A nanobody against the bacterial iron donor protein CyaY

The starting design was a 113-residue nanobody that sat with CDR1 and CDR2 against a helical face of bacterial CyaY, while its framework, CDR3 and the far end of CDR2 met a neighboring loop and strand. All structures and binding effects described here were computed, and none was measured.

Target sequence: MSSEGISERDFERAADDTLRLLERALDGVDGLEVDLQMGVLTVEFGDGTKYVINSHRAARQIWMAAERTAWHFDPREGGARWQASKDGAELWTTVEGVLSRKLGSPVELPR

Starting nanobody: QVQLVESGGGLVQPGRSLRLSCAASGYNFSHFVMAWYRQAPGKQRELVASISMSDGSFYADSVKGRFTISRDNGKNTVYLQMNSLKPEDTAVYYCNVINSPYWGQGTQVTVSS

A model of the two together, with the target as the first chain:
């Protein structure tokens, strides 16, 4: 029964952990500034472009806005993994992809 | 880089308890989400329990009410207290940092009469 639908409390805890871990990983990447406030992770580049990764409590998802598009990630295994609703793309890999394209060089985040 | 050593497994009868330990070196567990996984023969590795950086815990349905994850940041150690063990709990148990590709050797738990 409880393998479907993560509780609000479990979601909030897992999303907060995930955003904090992403912030720490991003802080080590040259060419951007990162900030996490109130569940919203903002990545700003030298040209003033901002990418946003945030938790969305009602949807039980992590959302990312980048490259004039959006991704909606569902939690798996209590938030140990996050996969896009439409195609199963993994959150960390997707973040690496958008950063690599924006910065013009490969980005691998420390996991 | 983290080095993880699981211990505390063994052969026990159904209904008994075991406490698993996971020790790390070169790593501060308080800065990570820690988890226990298990893998039975012929099955995929599955998450059993995880503990948040704020010490909240999550459990797989199959172990809720029987297993408790905890940690002692002073000893840099994570525990899994396993009560009311069942034959279905037989597996190699691994601890890991969430999102980490690094795995230890695991510790075997066998529940059999």
């Amino acid at each position: 029964m409880s393998s479907e639908g993560i509780s609000e409390r479990d979601f909030e805890r897992a999303a907060d952990d995930t955003l904090r871990l992403l912030e720490r990983a991003l802080d080590g990447v040259d060419g951007l500034e990162v900030d996490l406030q109130m569940g919203v992770l903002t990545v700003e580049f030298g040209d003033g472009t901002k990418y946003v990764i945030n938790s969305h409590r009602a949807a039980r998802q992590i959302w990312m806005a980048a490259e004039r598009t959006a991704w909606h990630f569902d939690p798996r295994e209590g938030g140990a993994r996050w996969q896009a609703s439409k195609d199963g793309a993994e959150l960390w890999t997707t973040v690496e992809g958008v950063l690599s394209r924006k910065l013009g060089s490969p980005v691998e985040l420390p996991r | 880089q983290v080095q993880l050593v699981e211990s505390g497994g063994g052969l026990v009868q159904p209904g008994r308890s075991l406490r698993l330990s996971c020790a790390a070196s070169g790593y501060n567990f308080s800065h990570f989400v820690m988890a226990w996984y298990r893998q039975a023969p012929g099955k995929q590795r599955e998450l059993v329990a995880s503990i948040s950086m704020s010490d909240g815990s999550f459990y797989a349905d199959s172990v809720k009410g029987r297993f408790t994850i905890s940690r002692d940041n002073g000893k840099n150690t994570v525990y899994l207290q396993m009560n009311s063990l069942k034959p279905e709990d037989t597996a190699v148990y691994y601890c890991n940092v969430i999102n980490s590709p690094y795995w230890g050797q695991g510790t075997q738990v066998t529940v059999s009469s």

Numbering runs sequentially along each chain, with no antibody scheme. In CDR1, the H31 backbone hydrogen-bonded to the target's R24, F32 lay against that arginine, and V33 met target D17. In CDR2, S52 touched target R13 and hydrogen-bonded to D17, M53 covered target D17, R20 and L21, and the S57 backbone bonded to R13. Away from the helix, framework L47 met target E77, F58 rested on target E77 and G78, and I98 of CDR3 reached target A80. Each round began from the best design so far, called the parent.

Round 1 made M53P in CDR2, which was predicted to impair binding. Methionine had spanned the target's D17, R20 and L21, and the proline variant could not be placed reliably. A shorter side chain or a stiffer backbone may have been responsible.

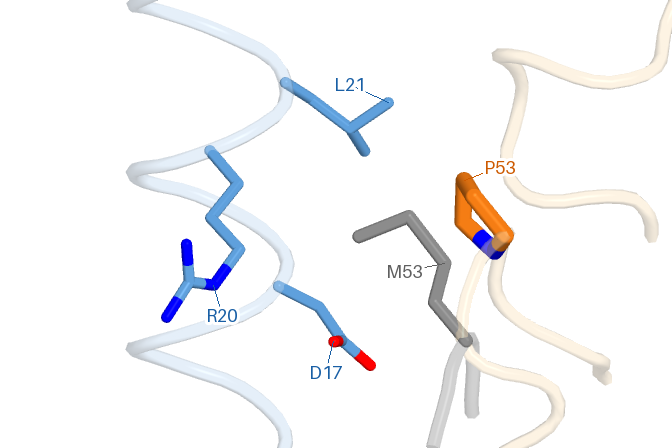
M53P beside target D17, R20 and L21, with the old side chain gray, the new one orange and target residues blue. Only one of the repeated predictions is pictured each time, with dashes for its possible hydrogen bonds; the text goes by what most predictions agree on, which may be fewer bonds.

Round 2 tried G56Y, also in CDR2, and scored below the parent. Glycine had only grazed the target's R13. No dependable pose emerged with tyrosine, so the contacts offered no explanation.

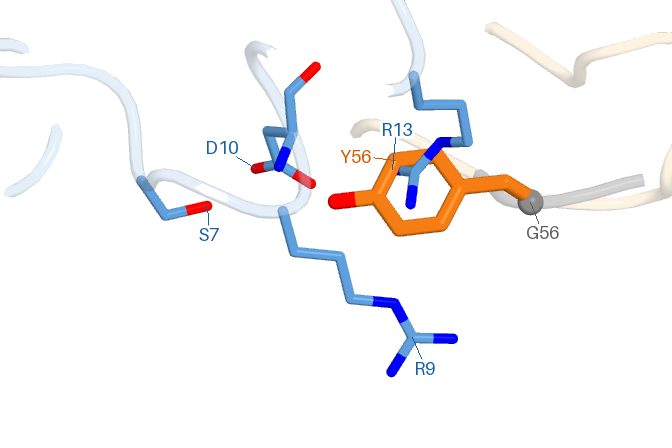
G56Y laid onto the parent's pose, near target S7, R9, D10 and R13.

In round 3, F32G in CDR1 was computed to be favorable. The phenylalanine had leaned on the target's R24, whereas glycine made no lasting contact. Losing a contact does not explain a gain, though removing the ring may have let the loop settle more comfortably. F32G was carried forward.

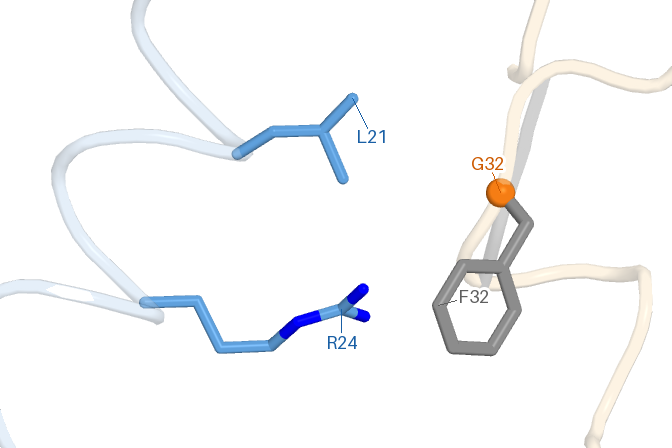
F32G with target L21 and R24.

Round 4 introduced S52F, and the modelled interaction got weaker. The ring lay across the target's R13, A14 and D17, but serine's hydrogen bond to D17 was gone, as was the bond from the binder's S57 backbone to R13. The added surface apparently did not repay those losses here.

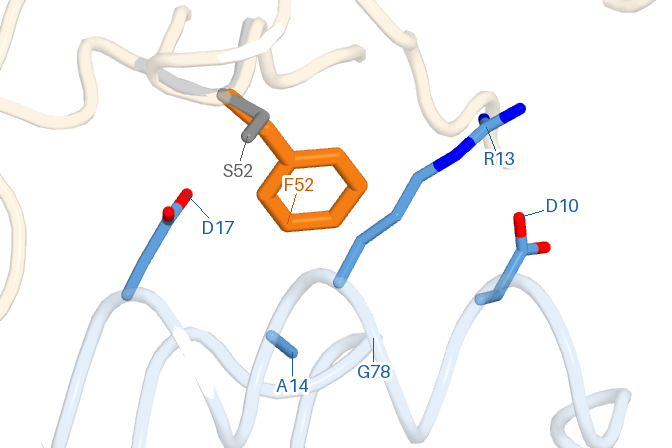
S52F among target D10, R13, A14, D17 and G78.

Round 5 returned to G56Y, now alongside F32G, and scored far below the parent. A glancing contact with target R13 again gave way to an uncertain placement. The loop as it stood may have had trouble accommodating a large ring.

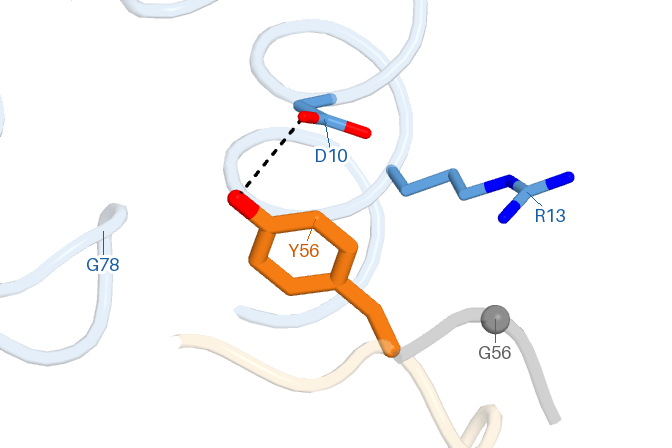
G56Y near target D10, R13 and G78.

Round 6 repeated M53P on the F32G parent and was computed to be unfavorable. Proline kept target L21 but gave up D17 and R20. In CDR1, Y27 gained contact with target R111, including a hydrogen bond to its backbone, and H31 settled against R24. However, the binder's V33 left D17, and S52 and S57 lost their hold on R13, suggesting a poorer grip on the helix.

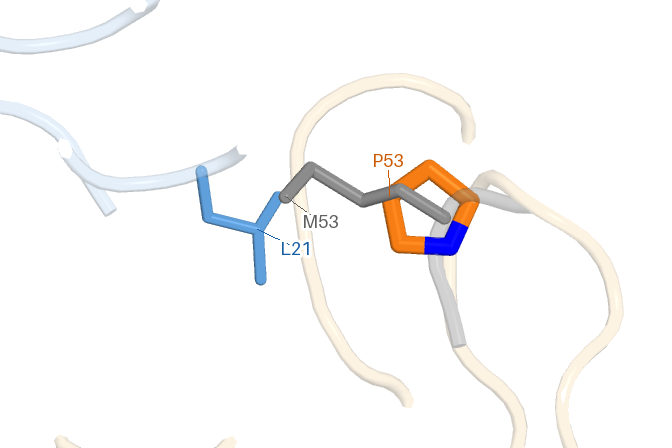
M53P beside target L21, with the parent laid onto the new pose.

Round 7 combined S52T with S100A and P101S in CDR3, and was predicted to impair binding severely. S52 had engaged the target's R13 and D17, while S100 only brushed R111 and P101 had no regular partner. Threonine's extra methyl could have crowded the helix, but the pose was uncertain and no single change could be blamed.

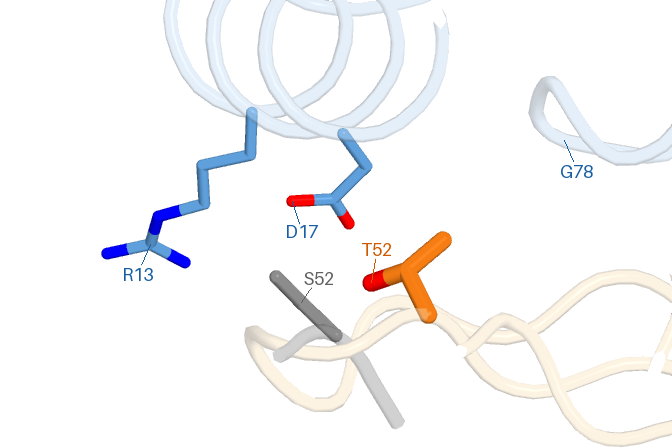
S52T with target R13, D17 and G78.

With F58T in round 8, the modelled interaction got much weaker. Phenylalanine had covered the target loop at E77 and G78, and the threonine variant found no clear seat. A glycine leaves the backbone exposed to a flat ring, which a small polar side chain probably could not replace.

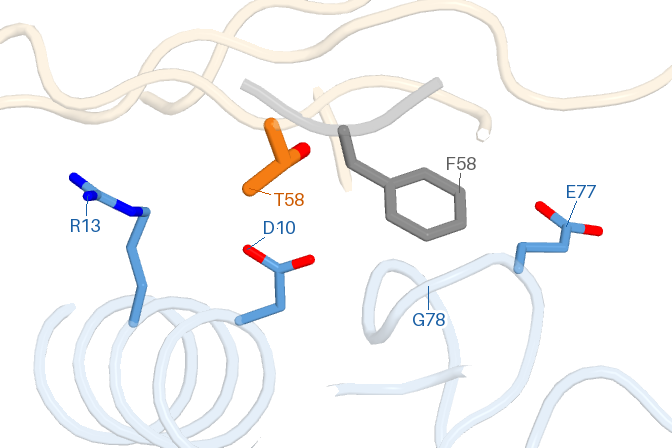
F58T near target D10, R13, E77 and G78.

Round 9 tried F58V and also scored far below the parent, again without a trustworthy pose. Valine is nonpolar and shaped like threonine, so the two results suggested that target E77 and G78 called for the ring's reach and breadth, beyond simple hydrophobicity.

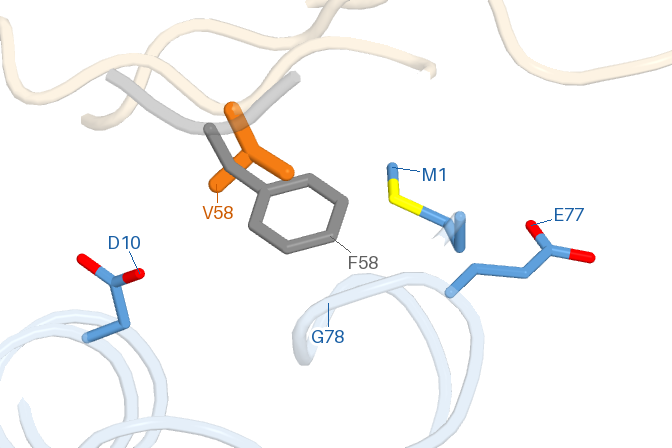
F58V with target M1, D10, E77 and G78.

In round 10, S52Y was predicted to improve binding. Tyrosine gave up serine's bond to target D17 but lay along D10, R13 and A14 and hydrogen-bonded to the G78 backbone, bridging the target's helix and loop. The binder's S57 lost its bond to R13, and N99 lost contact with target W92. Since phenylalanine had been unfavorable in the same parent, the hydroxyl probably made the difference. S52Y joined F32G in the parent.

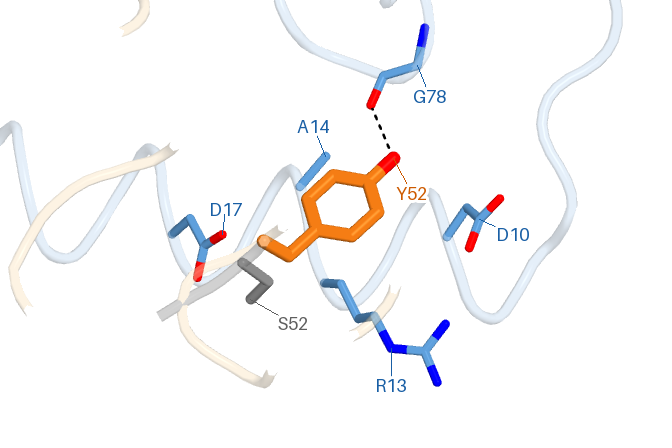
S52Y among target D10, R13, A14, D17 and G78.

Round 11 added G56Y to this parent and was computed to be strongly unfavorable. Where glycine had scarcely reached target R13, Y56 covered D10, R13, A14 and G78 and bonded to the G78 backbone. That was essentially the site of the binder's Y52, which left D10 and R13 for target D17 and a bond to the G79 backbone. In CDR1, H31 gained target R24 and V33 lost D17. The two tyrosines seemed to compete for one niche.

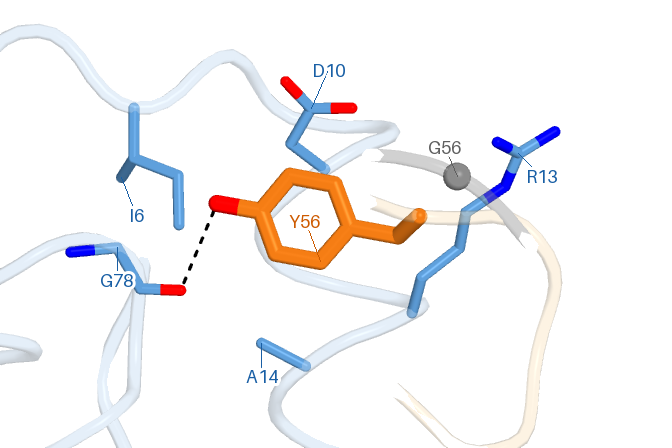
G56Y with target I6, D10, R13, A14 and G78.

Round 12 made Y52F, M53P and G56Y together, and the modelled interaction got stronger. The pose shifted. Y56 took over the contacts with target D10, R13 and A14 and the bond to the G78 backbone, while F52 lay against target A14, D17, G79 and A80. P53 still touched target D17 and L21, though without methionine's backbone bond to D17, as expected of a residue with no amide hydrogen. In CDR1, Y27 gained contact and a hydrogen bond with target R111, H31 met R24, and V33 lost D17.

Each of these three residues had been unfavorable when introduced alone, so the gain belonged to the combination. Plausibly, a ring without a hydroxyl suited position 52 once Y56 held the bridging site, and proline shaped the loop between them. All three were carried forward.

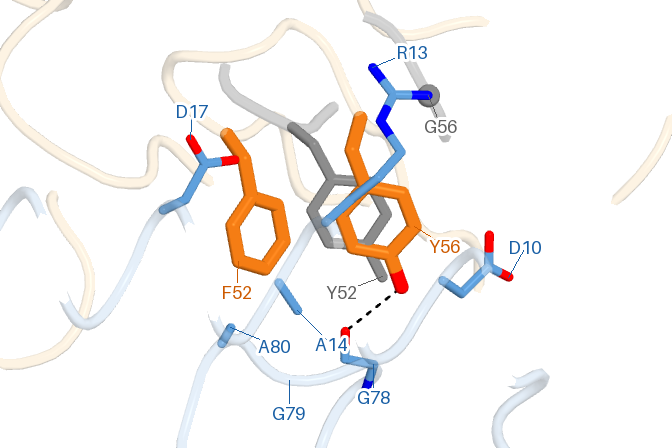
Y52F and G56Y among target D10, R13, A14, D17, G78, G79 and A80.

Round 13 changed P53G, S54W and D55S, and scored far below the new parent. P53 had rested on target D17 and L21, and D55 had only skimmed R13. S54 had hydrogen-bonded through its backbone to target R13 and D17, and through its side chain to D17. The variant had no settled pose, perhaps because glycine loosened the turn while tryptophan crowded a close polar fit.

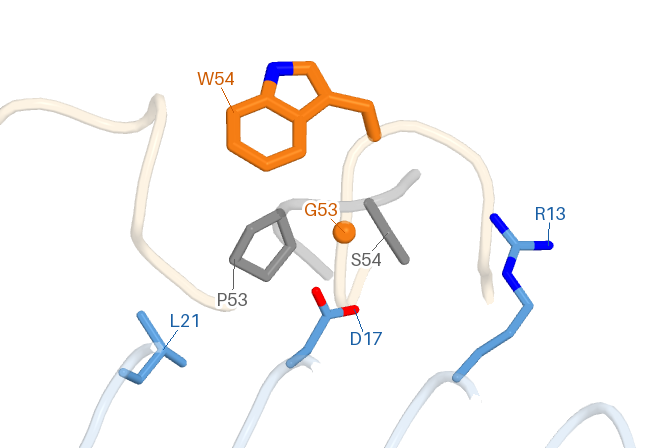
S54W and P53G laid onto the parent's pose, beside target R13, D17 and L21.

In round 14, P53R, F58S and S100D were predicted to impair binding greatly. The original residues had touched target D17 and L21, E77 and G78, and R111, respectively, and the variant could not be positioned with confidence. Losing the ring at 58 echoed the earlier results there, although the other changes may also have contributed.

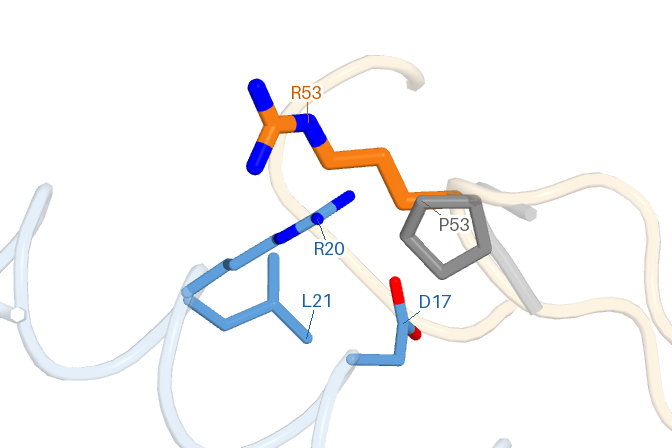
P53R near target D17, R20 and L21.

Round 15 brought H31L, Y56F and F58Y, which were computed to be highly unfavorable. L31 still met target R24, Y58 still covered E77 and G78, and the binder's Y37 gained contact with E77. F56, however, kept only target D10 and R13, losing A14, G78 and the hydrogen bond. The missing hydroxyl at 56 was the likeliest cause, though it was not tested alone.

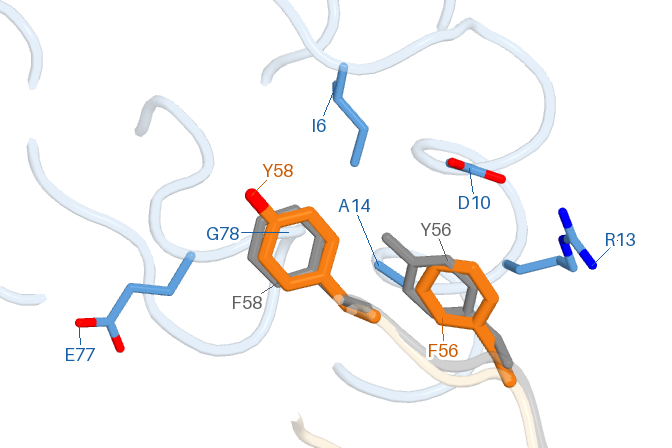
Y56F and F58Y with target I6, D10, R13, A14, E77 and G78.

After H31Y, G32W and F52R in round 16, the modelled interaction became far weaker. H31 had lain on target R24, G32 had hardly reached L21, and F52 had sat between the target's helix and loop. No reliable pose remained. Restoring bulk at 32 and placing a charge beside target A14 and A80 were both plausible liabilities.

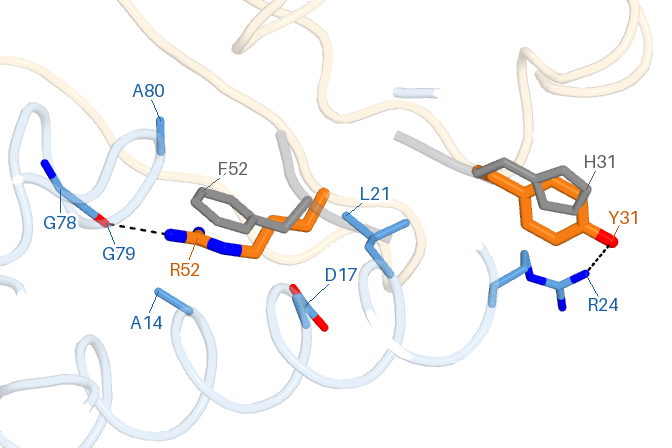
F52R and H31Y among target A14, D17, L21, R24, G78, G79 and A80.

Round 17 combined S54P, V97A and N99R and scored far below the parent. V97 had been marginal at target R111, but N99 had hydrogen-bonded to target R81 and, through its backbone, to R111. Proline cannot donate the hydrogen bonds that serine can at 54, and arginine at 99 might have been repelled by those target arginines. With the placement uncertain, both explanations remained conjecture.

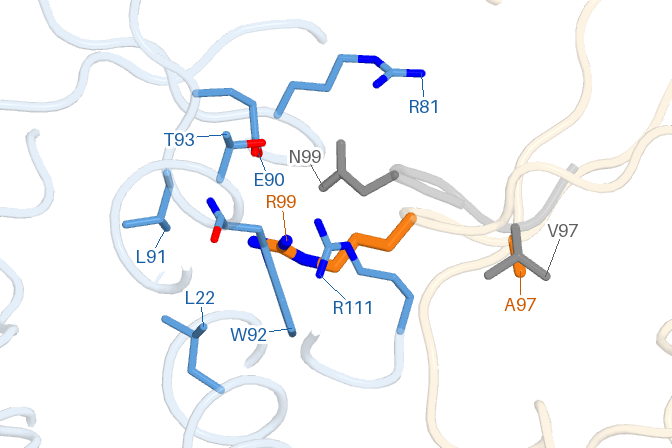
N99R and V97A laid onto the parent's pose, near target R81, E90, W92 and R111.

In round 18, Y56H, F58I and N99W were predicted to weaken binding sharply. They altered the bridge from the target's helix to G78, the ring over target E77, and the polar link to R81 all at once. The variant lacked a convincing pose, and the effects could not be separated.

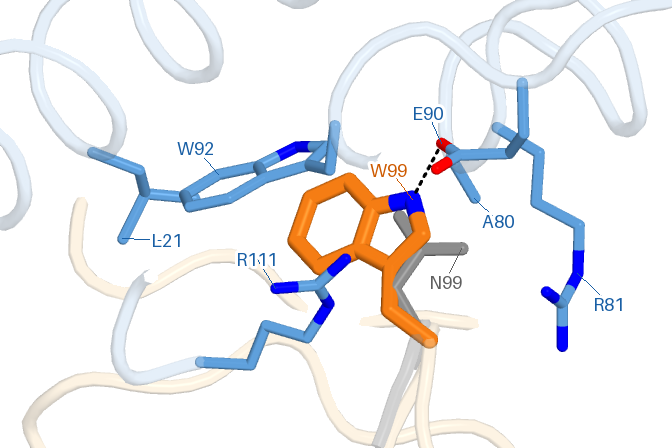
N99W with target L21, A80, R81, E90, W92 and R111.

Round 19 made G32S, S54Q and D55Y, a set computed to be very unfavorable. S32 gained a bond to the target's R111 backbone and F52 reached target L21, but the binder's Y27 lost R111 and Y37 lost its bond to target R81. Q54 touched target D17 without serine's hydrogen bonds to R13 and D17, and Y55 found no stable partner. The lost polar contacts probably outweighed the additions, and the parent stood.

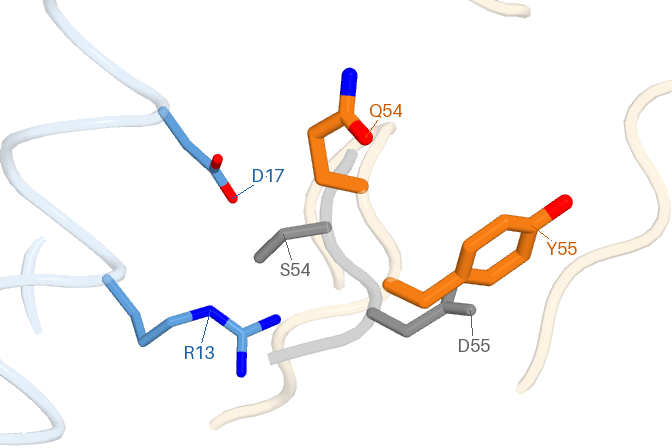
S54Q and D55Y beside target R13 and D17.

The best design was therefore that of round 12, which differed from the start by F32G, S52F, M53P and G56Y. It scored far above the starting nanobody, and its interface was predicted with confidence.

Final nanobody: QVQLVESGGGLVQPGRSLRLSCAASGYNFSHGVMAWYRQAPGKQRELVASIFPSDYSFYADSVKGRFTISRDNGKNTVYLQMNSLKPEDTAVYYCNVINSPYWGQGTQVTVSS

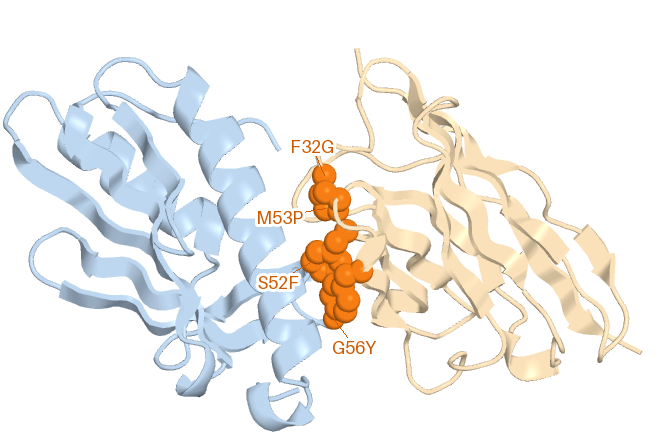
The final complex, with CyaY pale blue, the nanobody pale orange and the side chains that differ from the start as orange spheres.

Against CyaY, the predictions favored a CDR2 that joined the target's helix at D10 to L21 with its loop at E77 to G79. That meant a single tyrosine bonding to the target's G78 backbone, best placed at binder position 56 and accompanied by phenylalanine at 52 and proline at 53 as a set. They also favored keeping a small hydrogen-bonding serine at 54 against target R13 and D17, an aromatic ring at 58 over E77 and G78, and glycine at 32. Around this core, the binder's H31 met target R24, Y37 and L47 held E77, Y37, I98 and N99 engaged R81, and Y27, N99 and S100 reached R111. The predictions argued against shrinking F58, placing tyrosines at both 52 and 56, or adding the cooperating CDR2 residues one at a time. Replacing S54 or putting bulky residues at 32 or 99 also looked costly, although that evidence came mostly from combined changes.